# Editing a minibinder against a nucleotidyltransferase domain

A tyrosine stands on one helix of our target, a turn away from a second tyrosine, each offering a flat ring and a hydroxyl group. The target is a polymerase beta nucleotidyltransferase domain-containing protein from Desulfobacteraceae bacterium IS3, and our binder is a three-helix miniprotein of 63 residues.

Here is the target: MEKNRISFLSIEYERKYLDMIRCMTLRIFQGHDCTIFLFGSRAEGKFQRGSDYDIGVSGLDEPTFFRLKARLSDEVEESLIPYKADVVNFDKVSEDFKNIALRNTVLWKRN

And here is the starting binder: SPAAQGARELLSLLMLLVEDNPDEESLEAYLDQARREREDFGLSEAEVEVVVAEMREIFEAAQ

Modelled complex:
């Protein structure tokens, strides 16, 4: 019988931090024609201690994407949110990656 | 900012410590220690209290 570690964040607090990062993302990307969605373990509801946020973006040119990604990273680092945002340009990933990642997503912004 | 980075580091440390000893007496002891050591994290007295308040809310929500 293996001992599992106790989760240190309640579902309420996980939802609070997720909502904070969603709001930051939407504000920073506001005014751009792009699609934004959550994917990965948090979109599936299967996350463990320390899971980062996997945020997918499509429809931006690469310089704009990198600029907005950097601004989001800076804001997350200035907050008390204890996890990182991993922002992925879905216009630049392989089809195999898309096939796996897009199985479970939560849409945040439609172009 | 250095203070924001210190606050995140301190909060992460507190979450680790409380996870290992998740009772209210231990929480209060860890919070008192955080206040005494705030300068190691580059935090003013007001700034460490922001971290303390957040840790208390996390603890209460987990009960």

Every structure and outcome we discuss comes from computer prediction, with nothing measured at the bench. Those tyrosines are the target's Tyr13 and Tyr17, and the starting binder has no reliably predicted position on the target. Each mutant is made from the best design so far, and edits always refer to the binder.

## Leu16Ile + Ala61Ile

If the binder is given Leu16Ile + Ala61Ile, it will likely bind the target worse. These edits put branched, greasy side chains on helices 1 and 3. Neither version settles into a dependable pose, so we have no contacts to explain the drop. We keep the starting design.

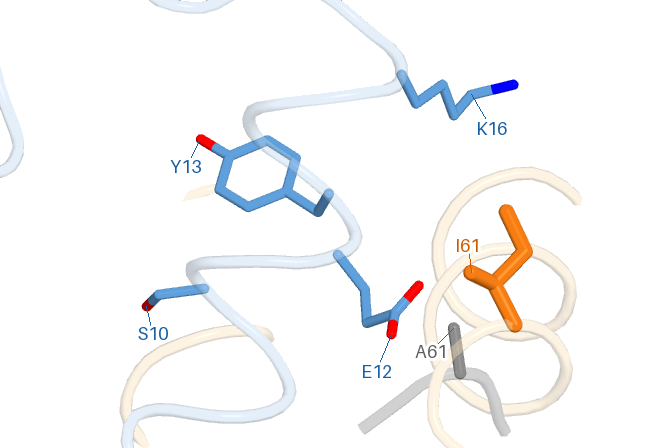
Ala61Ile near the target's Ser10, Glu12, Tyr13 and Lys16, with the old side chain gray, the new one orange and target residues blue. Here and below, any dashes link polar atoms that lie close in one sampled model; a bond that most other predictions lack is treated as absent in the text.

## Ser1Arg + Arg8Phe + Asp20Glu

The computed verdict on Ser1Arg + Arg8Phe + Asp20Glu is reduced binding. The binder's first residue gains a positive charge, while helix 1 trades one for an aromatic ring and lengthens an acid. The placement remains uncertain, leaving the cause open, and we drop these edits.

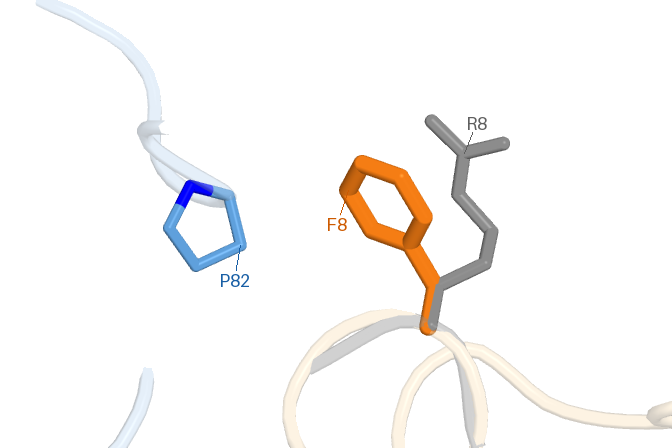
Arg8Phe near the target's Pro82, with the old binder laid onto the new pose.

## Leu11Tyr + Glu54Asp + Glu57Asp

Predicted affinity after Leu11Tyr + Glu54Asp + Glu57Asp stands below that of the best design so far. Helix 1 takes a larger ring, and two acids on helix 3 get shorter. Aspartate suits a helix less well than glutamate, but without a trustworthy pose that is only a possible cause. The starting design stays.

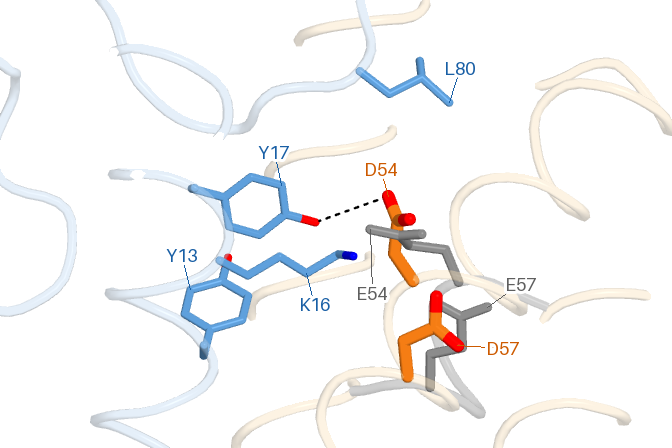
Glu54Asp and Glu57Asp with the target's Tyr13, Lys16, Tyr17 and Leu80.

## Glu19Ser + Ile58Leu + Ala61Glu

The Glu19Ser + Ile58Leu + Ala61Glu mutant looks, in the prediction, like a worse binder than the best design so far. In effect, a negative charge moves from helix 1 to helix 3, where an isoleucine also changes shape. No clear interface emerges to tell us why this hurts, so we set it aside.

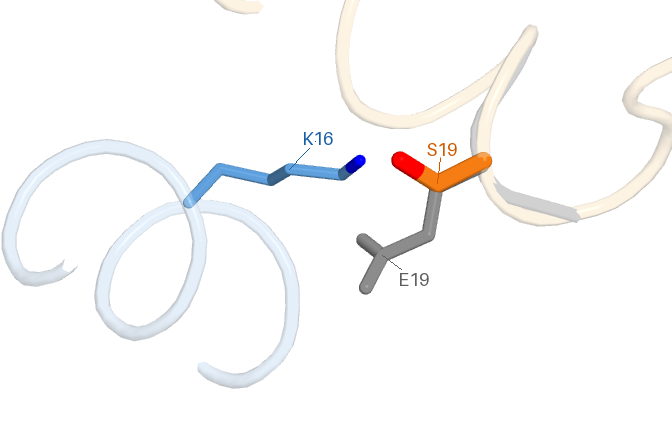
Glu19Ser near the target's Lys16, with the old binder superimposed on the new pose.

## Ser1His + Glu19Tyr + Ala61Leu

The Ser1His + Glu19Tyr + Ala61Leu change is predicted to hurt binding. All three side chains grow, at the binder's tip and on helices 1 and 3. The extra bulk brings no convincing pose, and we cannot single out a culprit. We still hold the starting design.

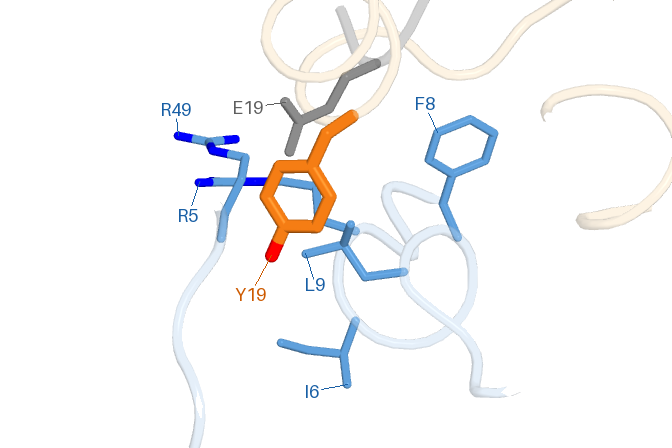
Glu19Tyr among the target's Arg5, Ile6, Phe8, Leu9 and Arg49.

## Arg8Lys + Glu19Ala + Asp23Thr

Give the binder Arg8Lys + Glu19Ala + Asp23Thr, and it will likely bind the target better. Now we have a pose we can read. From helix 1, the binder's Lys8 hydrogen-bonds to the backbone of the target's Val76, Ser79 and Ile81, and rests against Glu77.

Here a target helix ends and turns into a loop. Such places tend to expose backbone carbonyl oxygens, and lysine's compact, positive tip can sit among them. Farther along, the binder's Ala19 lies against the target's Phe8, while Thr23, in a binder loop, makes no lasting contact. The lysine is an attractive explanation, though the edits arrive together. We carry all three forward.

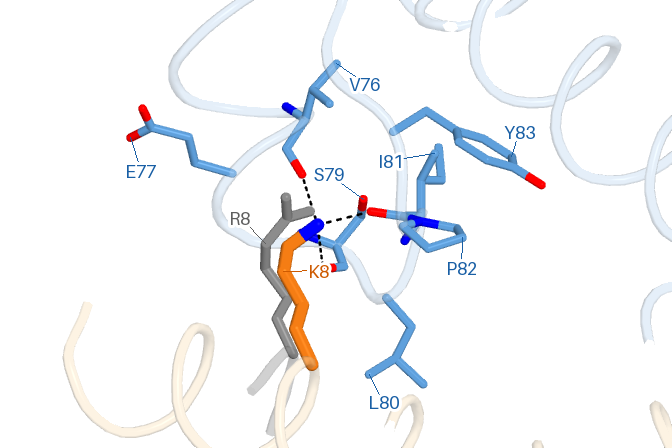
Arg8Lys beside the target's Val76, Glu77, Ser79, Leu80 and Ile81.

## Gln33Arg + Glu45Pro

For Gln33Arg + Glu45Pro, the computed verdict is essentially unchanged binding. These binder positions, on helices 2 and 3, have no persistent contact with the target before or after, which plausibly explains the indifference. We keep neither edit from this mutant.

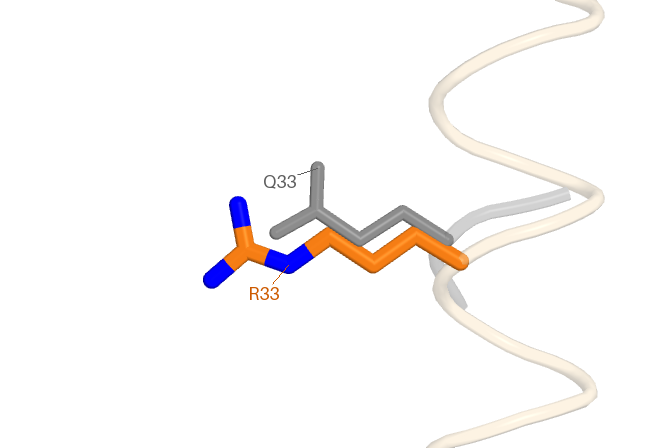
Gln33Arg, with no target residue close enough to be drawn.

## Met15Val + Val50Ile

Modelled affinity after Met15Val + Val50Ile stands far above that of the best design so far. On binder helix 1, Met15 touches the target's Leu9, whereas the shorter Val15 meets both Leu9 and Tyr13. On helix 3, Val50 just grazes the target's Leu80, and Ile50 has no regular partner.

The pose also shifts. The binder's Leu11 gains the target's Tyr13 and Tyr17, and its Val18 gains Leu9. In exchange, its Val18 and Ala19 leave the target's Phe8, and its Glu54 loses a hydrogen bond to Tyr13. We can infer that a compact valine lets helix 1 settle onto the leucine and tyrosines, although Ile50 may contribute indirectly. Both edits go forward.

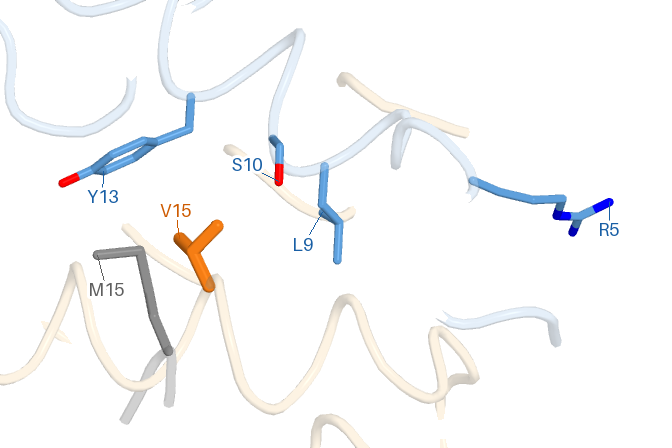
Met15Val with the target's Arg5, Leu9, Ser10 and Tyr13.

## Lys8Pro + Ser12Arg + Ala62Pro

The Lys8Pro + Ser12Arg + Ala62Pro mutant is predicted to be a far worse binder than the best design so far. It loses its defined pose. Proline cannot supply the binder lysine's hydrogen bonds to the target backbone, and it tends to disrupt helices. A long arginine replaces a serine that brushes the target's Tyr13, and another proline replaces the alanine against the target's Phe8 and Leu9. Any of these could be responsible, and we keep none.

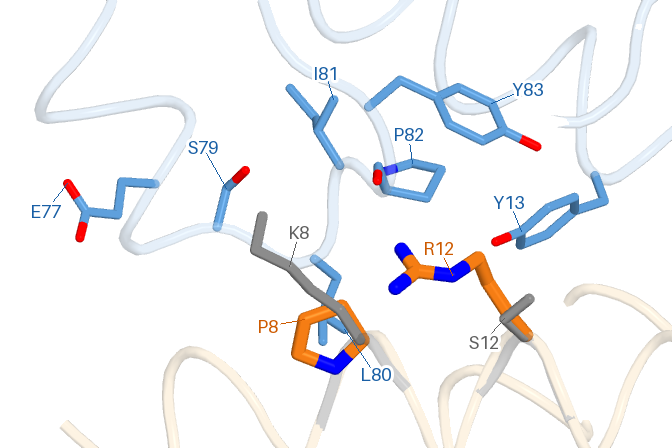
Lys8Pro and Ser12Arg laid onto the earlier pose, near the target's Tyr13, Glu77, Ser79, Leu80 and Ile81.

## Ser12Ala + Leu16Glu + Glu45Pro

The Ser12Ala + Leu16Glu + Glu45Pro change is expected to help binding. The binder's Ala12 only skims the target's Tyr13, as the serine does. Its Leu16 faintly touches the target's Arg49, while Glu16 has no consistent contact, and position 45 stays out of the interface.

The contacts do not explain this gain. Alanine's preference for helices, or the removal of an exposed leucine, might steady the binder. This becomes the best design so far.

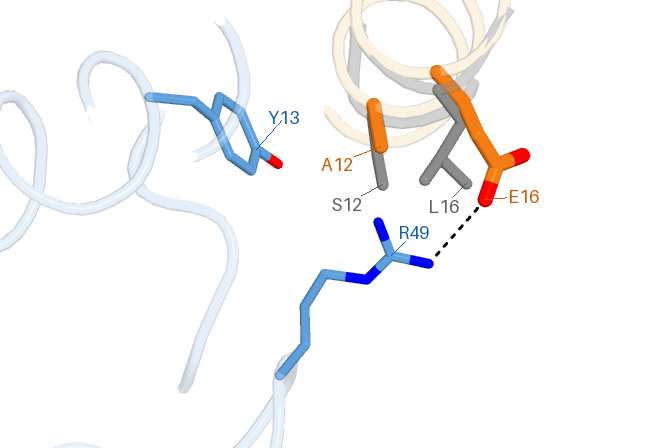
Leu16Glu and Ser12Ala with the target's Tyr13 and Arg49.

## Leu11Gly + Val15Leu + Ala62Glu

With Leu11Gly + Val15Leu + Ala62Glu, the binder will likely bind the target far worse. Its placement becomes uncertain. Glycine removes the side chain that lies across the target's Tyr13, Tyr17 and Leu80. Leucine adds bulk where valine fits against the target's Leu9 and Tyr13, and glutamate brings charge to its Phe8 and Leu9. Each edit plausibly spoils a nonpolar contact, and we discard the set.

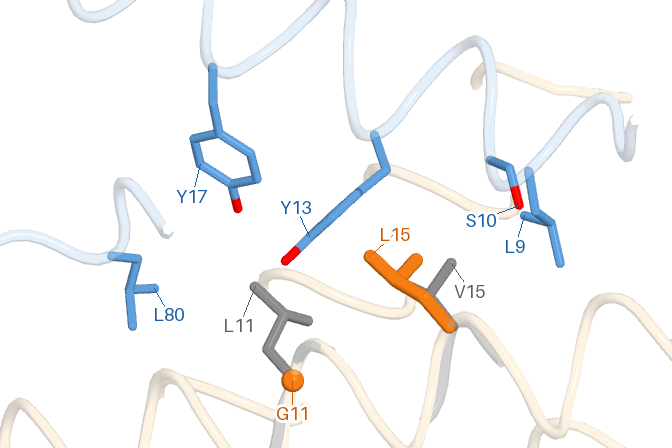
Leu11Gly and Val15Leu overlaid on the earlier pose, with the target's Leu9, Tyr13, Tyr17 and Leu80.

## Lys8Arg + Ala19Glu + Glu25Pro

The predicted verdict on Lys8Arg + Ala19Glu + Glu25Pro is greatly reduced binding. The binder's Arg8 still reaches the target's Ser79 backbone and Leu80, and gains a backbone hydrogen bond and a salt bridge with Glu77. But it loses the backbone bonds to Val76 and Ile81. The binder's Glu19 stays against the target's Leu9 and adds a hydrogen bond to Ser10, while position 25, on helix 2, remains out of contact.

So new polar contacts need not mean a better design. Arginine's broad, flat tip may fit this turn less well, though the acid beside a leucine or the helical proline could also cost us. We keep the previous design.

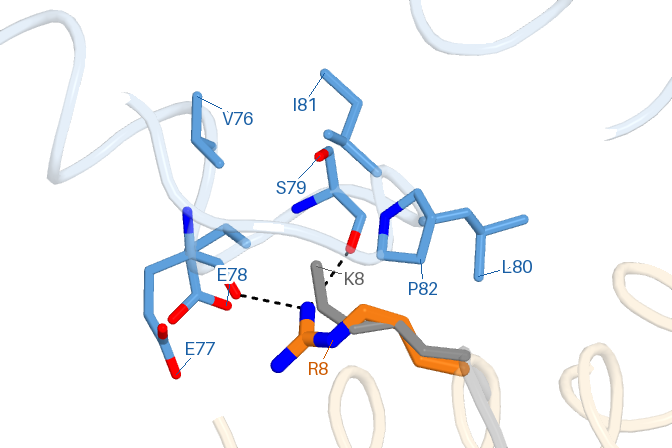
Lys8Arg beside the target's Val76, Glu77, Ser79, Leu80 and Ile81.

## Glu16Lys + Ile58Lys

Computed affinity after Glu16Lys + Ile58Lys falls far below that of the best design so far. No reliable pose survives. The binder's Glu16 has no contact to lose, but its Ile58, on helix 3, lies against the target's Glu12 and Lys16, whose stems offer nonpolar surface. A lysine there may lose that fit and repel the target's lysine. The overall rise in positive charge could matter too. Neither edit stays.

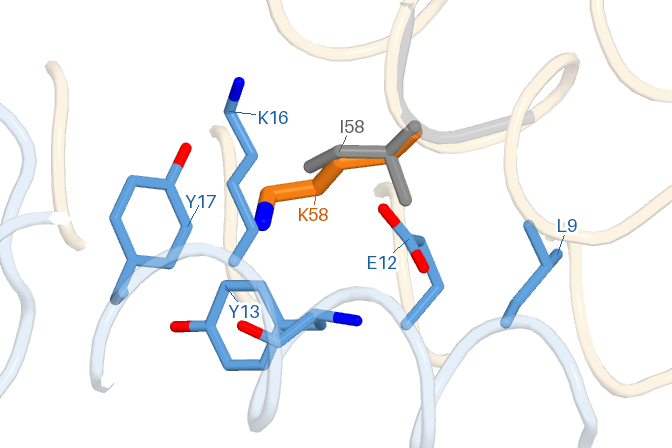
Ile58Lys placed on the earlier pose, among the target's Leu9, Glu12, Tyr13, Lys16 and Tyr17.

## Asp20Asn + Glu54Lys + Phe59Glu

The Asp20Asn + Glu54Lys + Phe59Glu mutant looks, by computation, like a much worse binder than the best design so far. Again the pose is lost. The binder's Glu54 forms a salt bridge with the target's Lys16, hydrogen-bonds to Tyr17 and leans on Leu80, so reversing its charge probably turns attraction into repulsion. Phe59Glu swaps a ring touching the target's Leu9 for an acid, while the binder's Asp20 has no steady partner. We cannot separate the effects, and we leave all three behind.

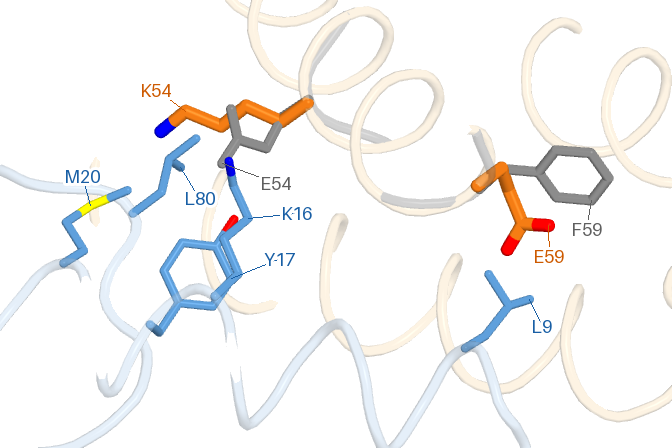
Glu54Lys and Phe59Glu laid onto the earlier pose, with the target's Leu9, Lys16, Tyr17, Met20 and Leu80.

## Ser1Ile + Ala19Asn + Ile58Val

The Ser1Ile + Ala19Asn + Ile58Val change is predicted to hurt binding badly. The binder's Ile1 retains a backbone hydrogen bond with the target's Glu78 but lacks serine's side-chain bond. Its Asn19 trades contact with the target's Leu9 for hydrogen bonds to Ser7 and Ser10. Its Val58 leaves the target's Glu12, keeps Lys16, and meets Leu9 and Tyr13.

Elsewhere, the binder's Lys8 gains contacts with the target's Glu77 backbone and Ile81, while its Glu54 no longer nestles against Lys16. With gains and losses so mixed, the contacts do not clearly explain so large a drop. We keep the previous design.

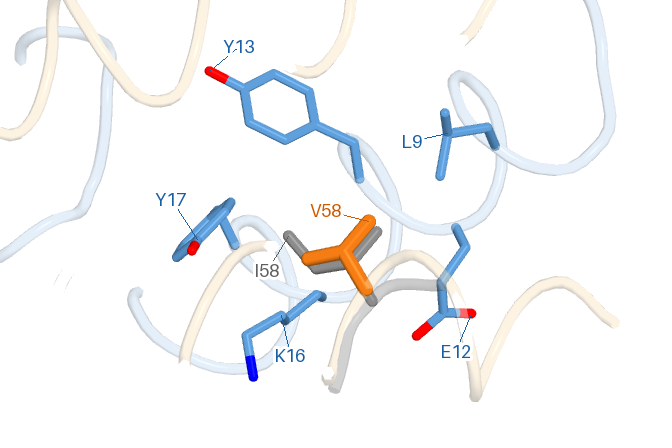
Ile58Val with the target's Leu9, Glu12, Tyr13, Lys16 and Tyr17.

## Ala4Val + Lys8Leu + Asp20Ile

If the binder is given Ala4Val + Lys8Leu + Asp20Ile, it will likely bind the target far worse. It has no dependable pose. Leucine cannot donate side-chain hydrogen bonds to the backbone of the target's Val76, Ser79 and Ile81, which is our likeliest explanation. Valine may also crowd the target's Glu78, where alanine rests, and isoleucine adds grease away from any contact. These edits are dropped.

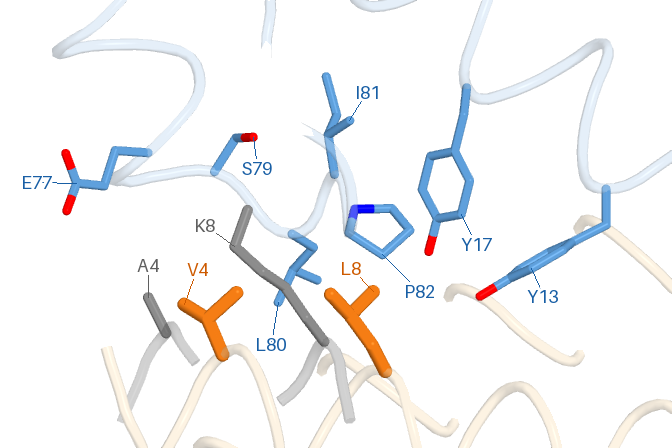
Lys8Leu and Ala4Val with the target's Tyr13, Tyr17, Glu77, Ser79, Leu80 and Ile81.

## What this target wants

The best design overall carries Arg8Lys + Ser12Ala + Met15Val + Leu16Glu + Glu19Ala + Asp23Thr + Glu45Pro + Val50Ile. It is predicted to bind far better than the start, with a confidently modelled interface.

Here is its sequence: SPAAQGAKELLALLVELVADNPTEESLEAYLDQARREREDFGLSPAEVEIVVAEMREIFEAAQ

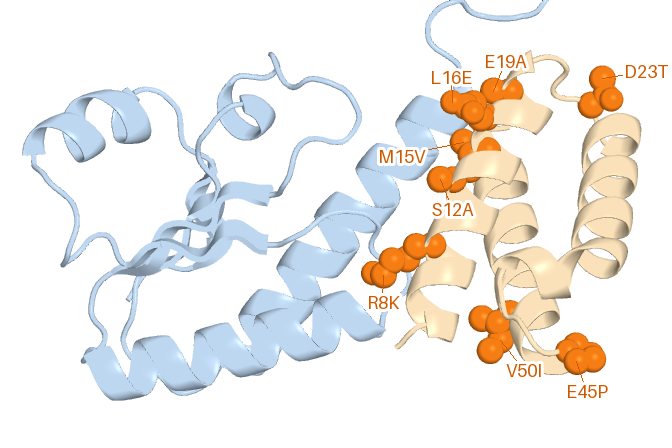
The final complex, with the target pale blue, the binder pale orange and side chains that differ from the start as orange spheres.

Because our edits come in groups, the preference at any one position is an inference. On binder helix 1, the predictions favor lysine at position 8, bonding to the backbone of the target's Val76, Ser79 and Ile81. Nearby, the binder's small Ser1 and Ala4 meet the target's Glu78. The binder's Leu11 covers the target's Tyr13, Tyr17 and Leu80, and its compact Val15, Val18 and Ala19 gather around Leu9.

On binder helix 3, the predictions favor nonpolar Met55, Phe59 and Ala62 around that same leucine, with Ala62 also touching the target's Phe8. The binder's Ile58 and Ala61 lie against the target's Glu12, and its acidic Glu54 and Glu57 pair with the target's Lys16.

The predictions argue against replacing the binder's Lys8, even with arginine, and against stripping Leu11 or enlarging Val15. They also disfavor positive charge facing the target's Lys16, and trading nonpolar contact around its Leu9 for polar side chains, even when those make new hydrogen bonds.